The target is a Rhizobium toxin of the RelE/ParE family, from a type II toxin-antitoxin system: MVAYRFYARADEAQDKIWSDTVEASGEKPADACILGLHAYLQRLCRDRLIWRRLPQRLAVQRSAYIGRYEHHYVFLREFDSGDLGVMSVLQNV

The starting binder is an antibody Fv: VH: QVQLQQSGPELVKPGASVKISCKASGYSSLLFRINWVKQRPGQGLEWIGRIIPYTGSPNYSEKFKGKATLTADKSSSTAYMHLSSLTSVDSAVYFCARFMFGYYGSKKKGYWGQGTSVTVSS VL: DILLTQSPAILSVSPGERVSLSCRASQSADDYVHWYQQRTNGSPRPLIKYTENRMSGIPSRFSGSGSGTDFTLNINSVESEDIADYFCQQSFNYPFTFGAGTKLELK

Co-folded model of the target and the binder:
Amino acid sequence: MVAYRFYARADEAQDKIWSDTVEASGEKPADACILGLHAYLQRLCRDRLIWRRLPQRLAVQRSAYIGRYEHHYVFLREFDSGDLGVMSVLQNV
Amino acid sequence: QVQLQQSGPELVKPGASVKISCKASGYSSLLFRINWVKQRPGQGLEWIGRIIPYTGSPNYSEKFKGKATLTADKSSSTAYMHLSSLTSVDSAVYFCARFMFGYYGSKKKGYWGQGTSVTVSS
Amino acid sequence: DILLTQSPAILSVSPGERVSLSCRASQSADDYVHWYQQRTNGSPRPLIKYTENRMSGIPSRFSGSGSGTDFTLNINSVESEDIADYFCQQSFNYPFTFGAGTKLELK
């Protein structure tokens, strides 16, 4: 079974997303946003065909991918085990 | 108001195990990483690891692999740390904490439990 | 692992003095360094996150500065309530690590 794991910076980005959303919209919307991100990652784990490769000129690794969840880009890698690595989450401008 | 409430003190014999609880209130039960930190008397702080309650996914400091096991029950907003094969060096105060590192401009601070004293007496 | 070395280990001061507490990282932690106050028998209290960002409810006499490997916590005019242990922590890489602390005491 494919699983997903977070790098330290991606863990911290979730804190930022939650805190920013609380300030803008309150705790319920912030929780919903984080739950939706995890649901999106679980969907990626179930269906490798929806993984989008990062353009090779931008990739630092052979197994680099990019995803989009609401107002954020999610930068991903594939571990040798087949697991999904979440390297960073950046605001979509 | 956000609080992390830890279970009470433990006095145990060498070789025993203990399970410490950390209950979150004032936040959604699907909260973020709960970190665990060890403090021996008169000494500094050691990061044991963290768990993401939503996924049950732990991350451990290498020093504590095999010693500590982190779990969570998101329905009760409670994180747990199990410490096994206790010896005198495991005697310490153990904290659970939610670090609020995220946004640089955010003035929100993290929250720490009150600590759980574990004493391993020979 | 990023080792944090705090100095001095013990600092004796009079009320009203300005003090500076040092935290040096064994390799770059960028600005991912945080400061805590811990009173006797208390839990760590967050003071500063990301080197210089004072947390809500923390008096303005506390400030932080630094980058890379050298970080400083300043207390502009020490008050008796500031007597405590002070720790730095890095969150740049796993495992997270803490300094050994500086004990601030009154003369």

The site is mostly helical, mixing acidic D11, E12, D15, E27 and D31 with hydrophobic W18, I34 and L35, alongside H38 and a strand spanning Y4 to F6. Binder residues are marked HC (heavy chain) or LC (light chain), unmarked residues are the target's, and numbering is sequential along each chain. All structures and outcomes here are computed, not measured.

The first mutant is HC L31T + HC F99Y + LC Y94N, in CDRs H1, H3 and L3. The starting design has no reliable pose, so the old contacts are unknown. With these substitutions, predicted binding is reduced. The mutant cannot be placed reliably either, leaving the drop unexplained. The start remains the parent, meaning the best design so far.

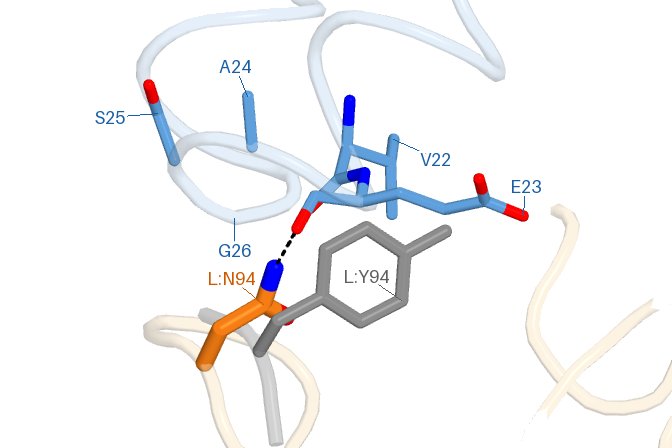
LC Y94N near target V22 to G26, with the old binder overlaid on the new pose, the old side chain gray, the new orange and target residues blue. Only one of the repeated predictions is pictured each time, with dashes for its possible hydrogen bonds; the description keeps to bonds found in a majority of the models.

HC L31I + HC R33K changes two CDR-H1 residues, again without known contacts. Once they are swapped, the binder is expected to grip far more tightly, and this becomes the parent. A defined pose appears: HC I31 nestles against W18, D31, I34 and L35, while HC K33 forms salt bridges with D11 and D15 and a hydrogen bond to the D11 backbone. Both substitutions preserve chemical character, so shape probably matters, though their contributions cannot be separated.

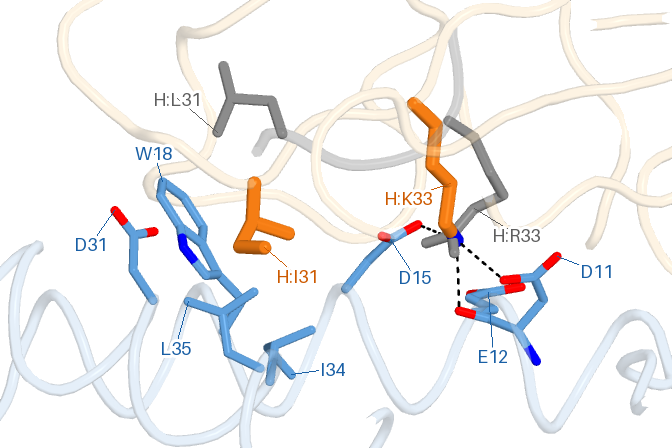
HC L31I + HC R33K with target D11, E12, D15, W18, D31, I34 and L35.

In the same loop, HC S28R + HC L30F replaces a serine hydrogen-bonded to E27 and a leucine that holds D31 through packing and a backbone hydrogen bond. The change badly hurts modelled binding. HC R28 makes a salt bridge with D31, but HC F30 finds no lasting partner, and the pose moves, taking HC S29 and HC I31 off W18. The added bulk may unseat the loop.

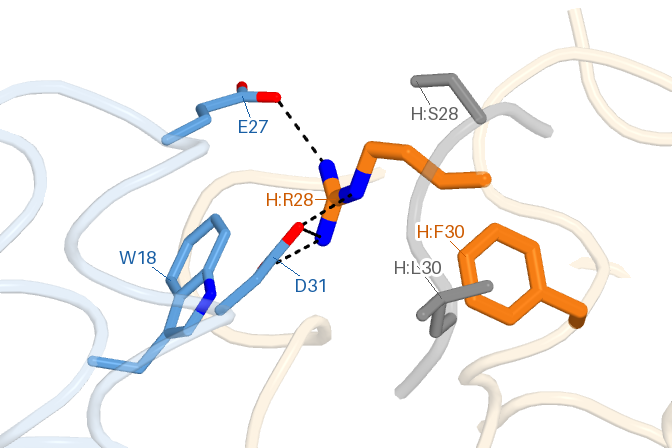
HC S28R + HC L30F near target W18, E27 and D31, with the old binder overlaid on the new pose.

HC S29Y + HC G102Y replaces a serine that touches W18 and hydrogen-bonds to D31, and a CDR-H3 glycine that grazes E12, D15, K16 and S19. This binder is predicted to bind less avidly. HC Y102 reaches K16, but HC Y29 has no stable contact, and in the altered pose HC L30 releases D31. The rings may need more room than the parent's pose allows.

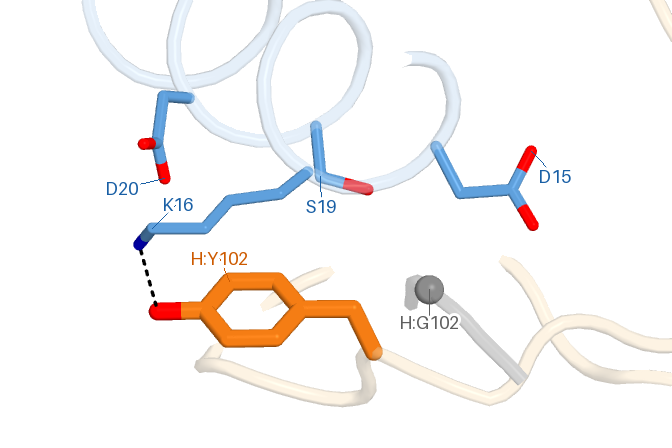
HC G102Y with target D15, K16, S19 and D20.

HC Y104D + LC Y50F alters a CDR-H3 tyrosine lying against S19 and E23, and a CDR-L2 tyrosine hydrogen-bonded to E12. With both applied, computed binding is sharply reduced. The binder shifts, HC D104 only brushes E23, and LC F50 rests on K16. Repulsion from E23 and the missing hydroxyl for E12 are both plausible causes.

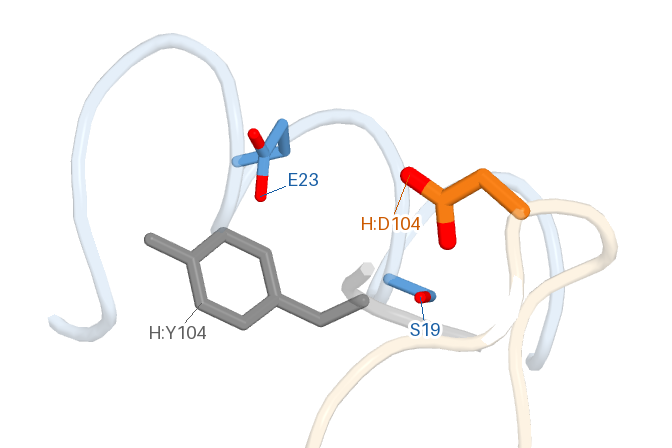
HC Y104D near target S19 and E23, with the old binder overlaid on the new pose.

HC N59M + LC Y32W changes a CDR-H2 asparagine that touches R5 and hydrogen-bonds to the F6 backbone, and a CDR-L1 tyrosine against R9 and E12. The predicted grip is far looser than the parent's. LC W32 keeps those partners and HC M59 touches F6, but the pose changes. Methionine cannot replace the amide's hydrogen bond, which may release the strand.

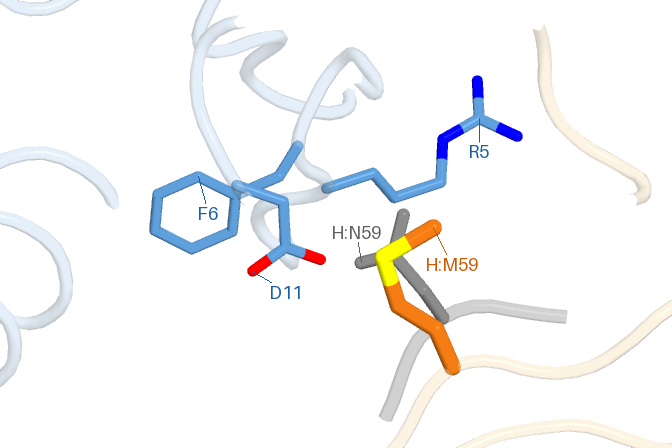
HC N59M with target R5, F6 and D11.

HC S29G + LC Y32N shrinks the serine at W18 and D31 and the tyrosine at R9 and E12. This greatly harms predicted binding. HC G29 merely skims D31, LC N32 loses steady contact, and HC I31 comes off W18 and D31. Both replacements seem too short to do the old jobs.

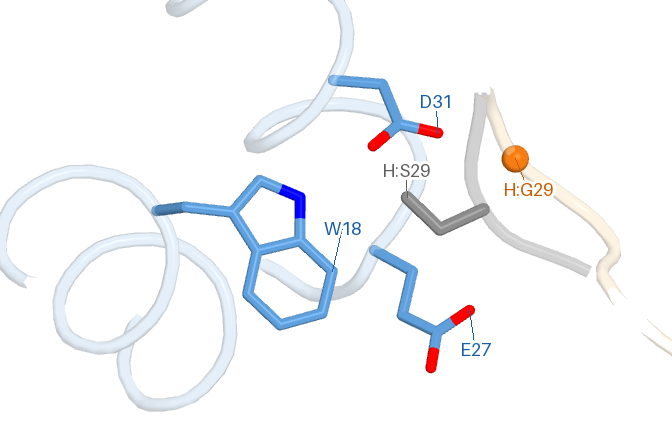
HC S29G with target W18, E27 and D31.

HC S57N + HC Y104G replaces a CDR-H2 serine resting on Y4 and the tyrosine at S19 and E23. The binder is expected to bind more avidly and becomes the parent. HC N57 hydrogen-bonds to the Y4 backbone and fits against Y4, F6 and H38. HC G104 makes little contact, but neighboring HC Y103 settles onto E12, D15 and K16. The longer amide probably suits the strand, while glycine may let CDR-H3 rearrange.

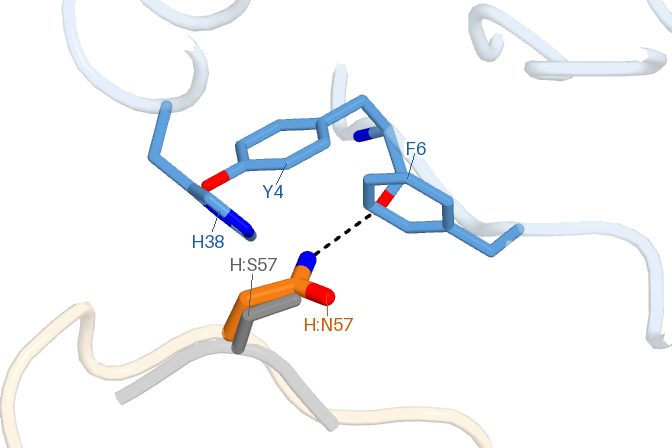
HC S57N with target Y4, F6 and H38.

HC K33E + HC T55S changes the lysine paired with D11 and D15 and a CDR-H2 threonine against H38. Modelled binding is greatly reduced. No dependable pose remains, but putting an acid beside these aspartates is the likely problem.

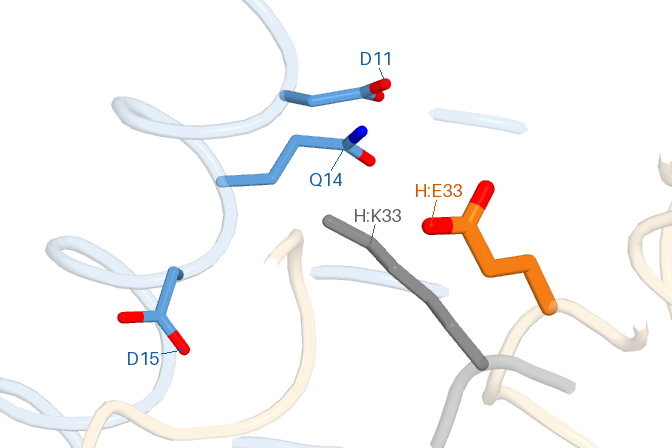
HC K33E with target D11, Q14 and D15.

HC L30Y + HC N57Y replaces the leucine at D31 and the asparagine bonded to the Y4 backbone. Once both are tyrosines, the computed grip is much weaker. HC Y30 meets L35, and HC Y57 touches A3 and hydrogen-bonds to R5, but the bonds to Y4 and from HC S28 to E27 disappear. The rings apparently find partners by displacing the binder.

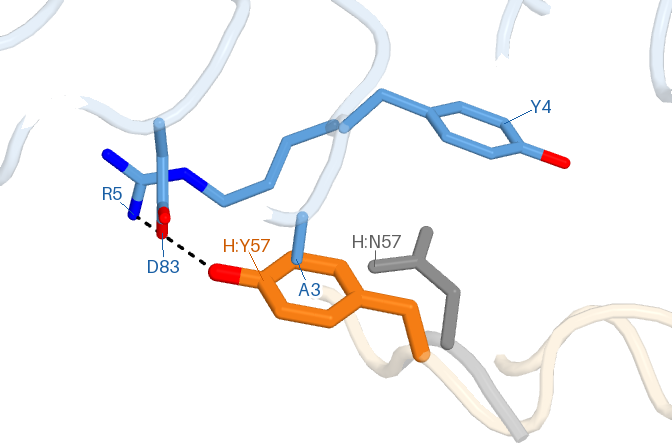
HC N57Y near target A3, Y4, R5 and D83, with the old binder overlaid on the new pose.

HC R50Y + HC Y103L swaps a CDR-H2 arginine salt-bridged to D11 and the tyrosine on E12, D15 and K16. The change hurts predicted binding. In a shifted pose, HC Y50 scarcely reaches R5, and HC L103 sits on Q14, W18 and I34. The new hydrophobic packing presumably cannot repay the lost salt bridge and disturbed CDR-H1 contacts.

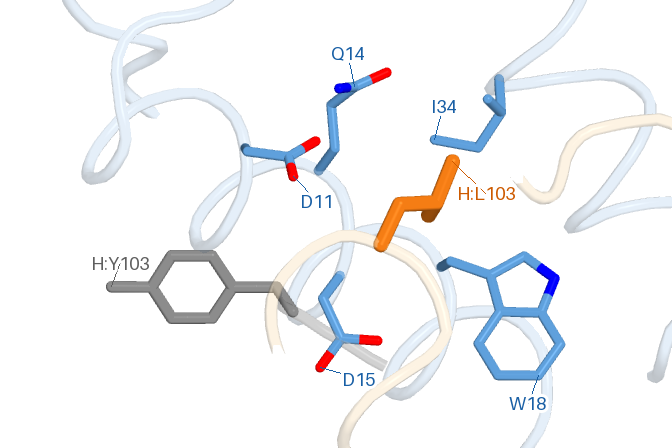
HC Y103L near target D11, Q14, D15, W18 and I34, with the old binder overlaid on the new pose.

HC I52L + HC T55V + HC P58T lies within CDR-H2, where the isoleucine grazes Q14 and H38, the threonine leans on H38, and the proline brushes Y4. The mutant is predicted to bind more avidly and takes over as parent. HC L52 and HC V55 keep their predecessors' contacts, while HC T58 has no steady partner. Elsewhere, HC Y54 gains I34 and LC Y50 packs against E12, though CDR-H1 gives up some contacts. Direct contacts explain little, so the benefit may come from loop shape.

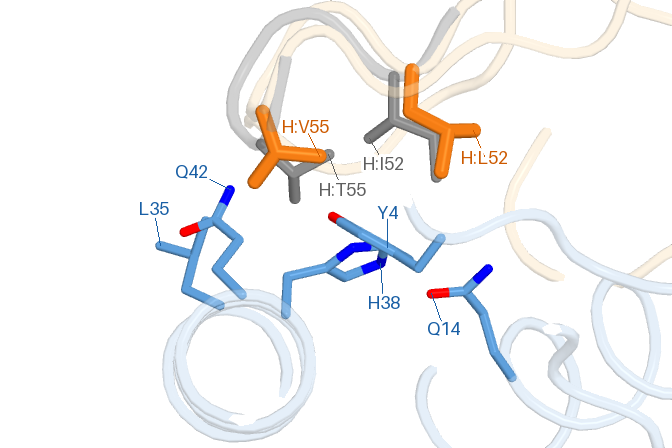
HC T55V + HC I52L with target Y4, Q14, L35, H38 and Q42.

HC G104P + LC Y94H replaces a glycine now without steady contact and a tyrosine that lies along F6, Y7 and A8 and hydrogen-bonds to D11. Predicted binding is roughly maintained, and the parent stays. LC H94 touches A8 and bonds to the F6 backbone. HC Y103 gains a bond to S19 while LC Y50 loses E12, so gains may offset losses.

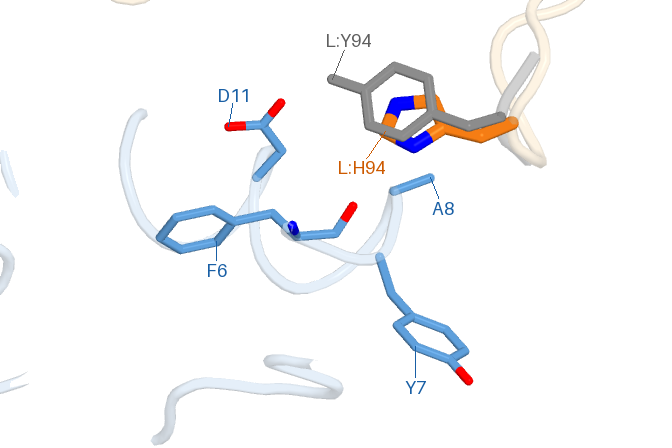
LC Y94H with target F6, Y7, A8 and D11.

HC K33Y + HC Y103K exchanges the lysine at D11 and D15 with the tyrosine now on D15 and S19. The binder is expected to grip far more loosely. The pose moves, with HC Y33 on H38 and HC K103 against E12. A lysine elsewhere apparently cannot make up for the lost salt bridges.

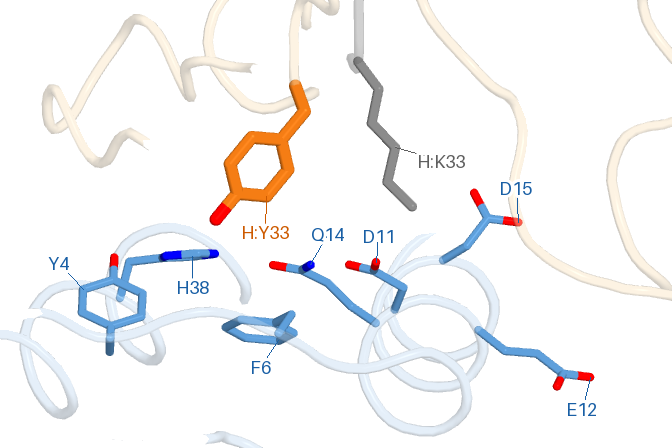
HC K33Y with target residues including D11, D15 and H38.

HC K33N + HC V55M + LC Y94V alters that same lysine, the valine on H38 and the tyrosine bonded to D11. The combination severely hurts computed binding. There is no trustworthy pose to inspect, but losing the positive charge is a likely contributor, as in the other mutants that give up HC K33.

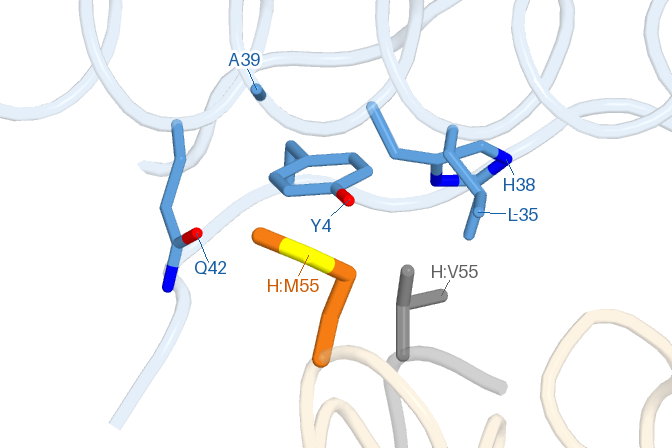
HC V55M with target Y4, L35, H38, A39 and Q42.

HC L30I + HC Y54S changes a leucine now just grazing D31 and a tyrosine covering I34 and L35. The mutant is predicted to bind much as before, so the parent is kept. HC S54 only skims L35, but HC I30 packs against D31 and HC S29 regains W18, perhaps compensating for the missing ring.

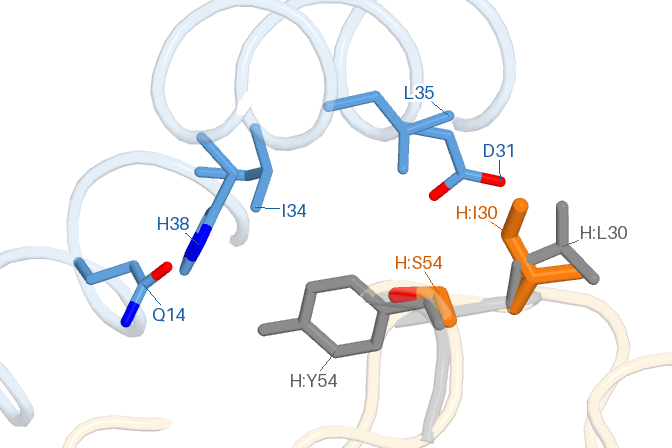
HC Y54S + HC L30I with target Q14, D31, I34, L35 and H38.

The best design overall carries HC L31I + HC R33K + HC I52L + HC T55V + HC S57N + HC P58T + HC Y104G. It has a confidently modelled interface and far better predicted binding than the start: VH: QVQLQQSGPELVKPGASVKISCKASGYSSLIFKINWVKQRPGQGLEWIGRILPYVGNTNYSEKFKGKATLTADKSSSTAYMHLSSLTSVDSAVYFCARFMFGYGGSKKKGYWGQGTSVTVSS VL: DILLTQSPAILSVSPGERVSLSCRASQSADDYVHWYQQRTNGSPRPLIKYTENRMSGIPSRFSGSGSGTDFTLNINSVESEDIADYFCQQSFNYPFTFGAGTKLELK

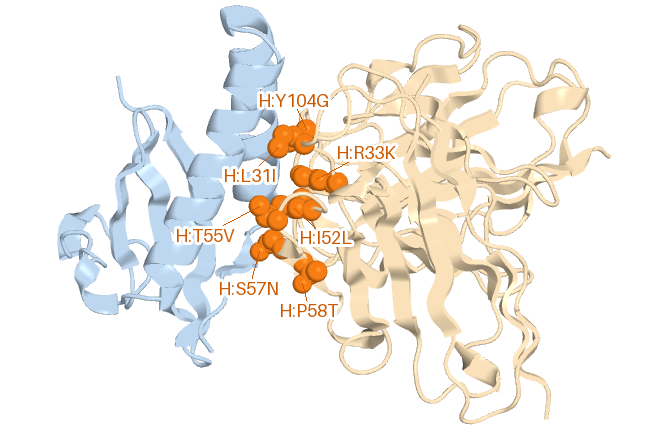
The final complex, with the target pale blue, the binder pale orange and side chains that differ from the start as orange spheres.

For this target, the predictions favor positive charge at the aspartates, with HC K33 serving D11 and D15 and HC R50 joining at D11. They favor a branched hydrophobe, HC I31, against W18, I34 and L35, with small polar HC S28 and HC S29 bonding to E27 and D31. The amides of HC N57 and HC N59 suit the strand backbone, and compact HC V55 sits against H38. HC Y103, LC Y32, LC Y50, LC F92 and LC Y94 supply aromatic cover from F6 to S19, while HC position 104 needs no large side chain.

The things to avoid are giving up HC K33, crowding HC positions 28 to 30 or 57 with bulky residues, and bringing acids toward the target's own. Because every mutant combines substitutions, each of these preferences remains an inference.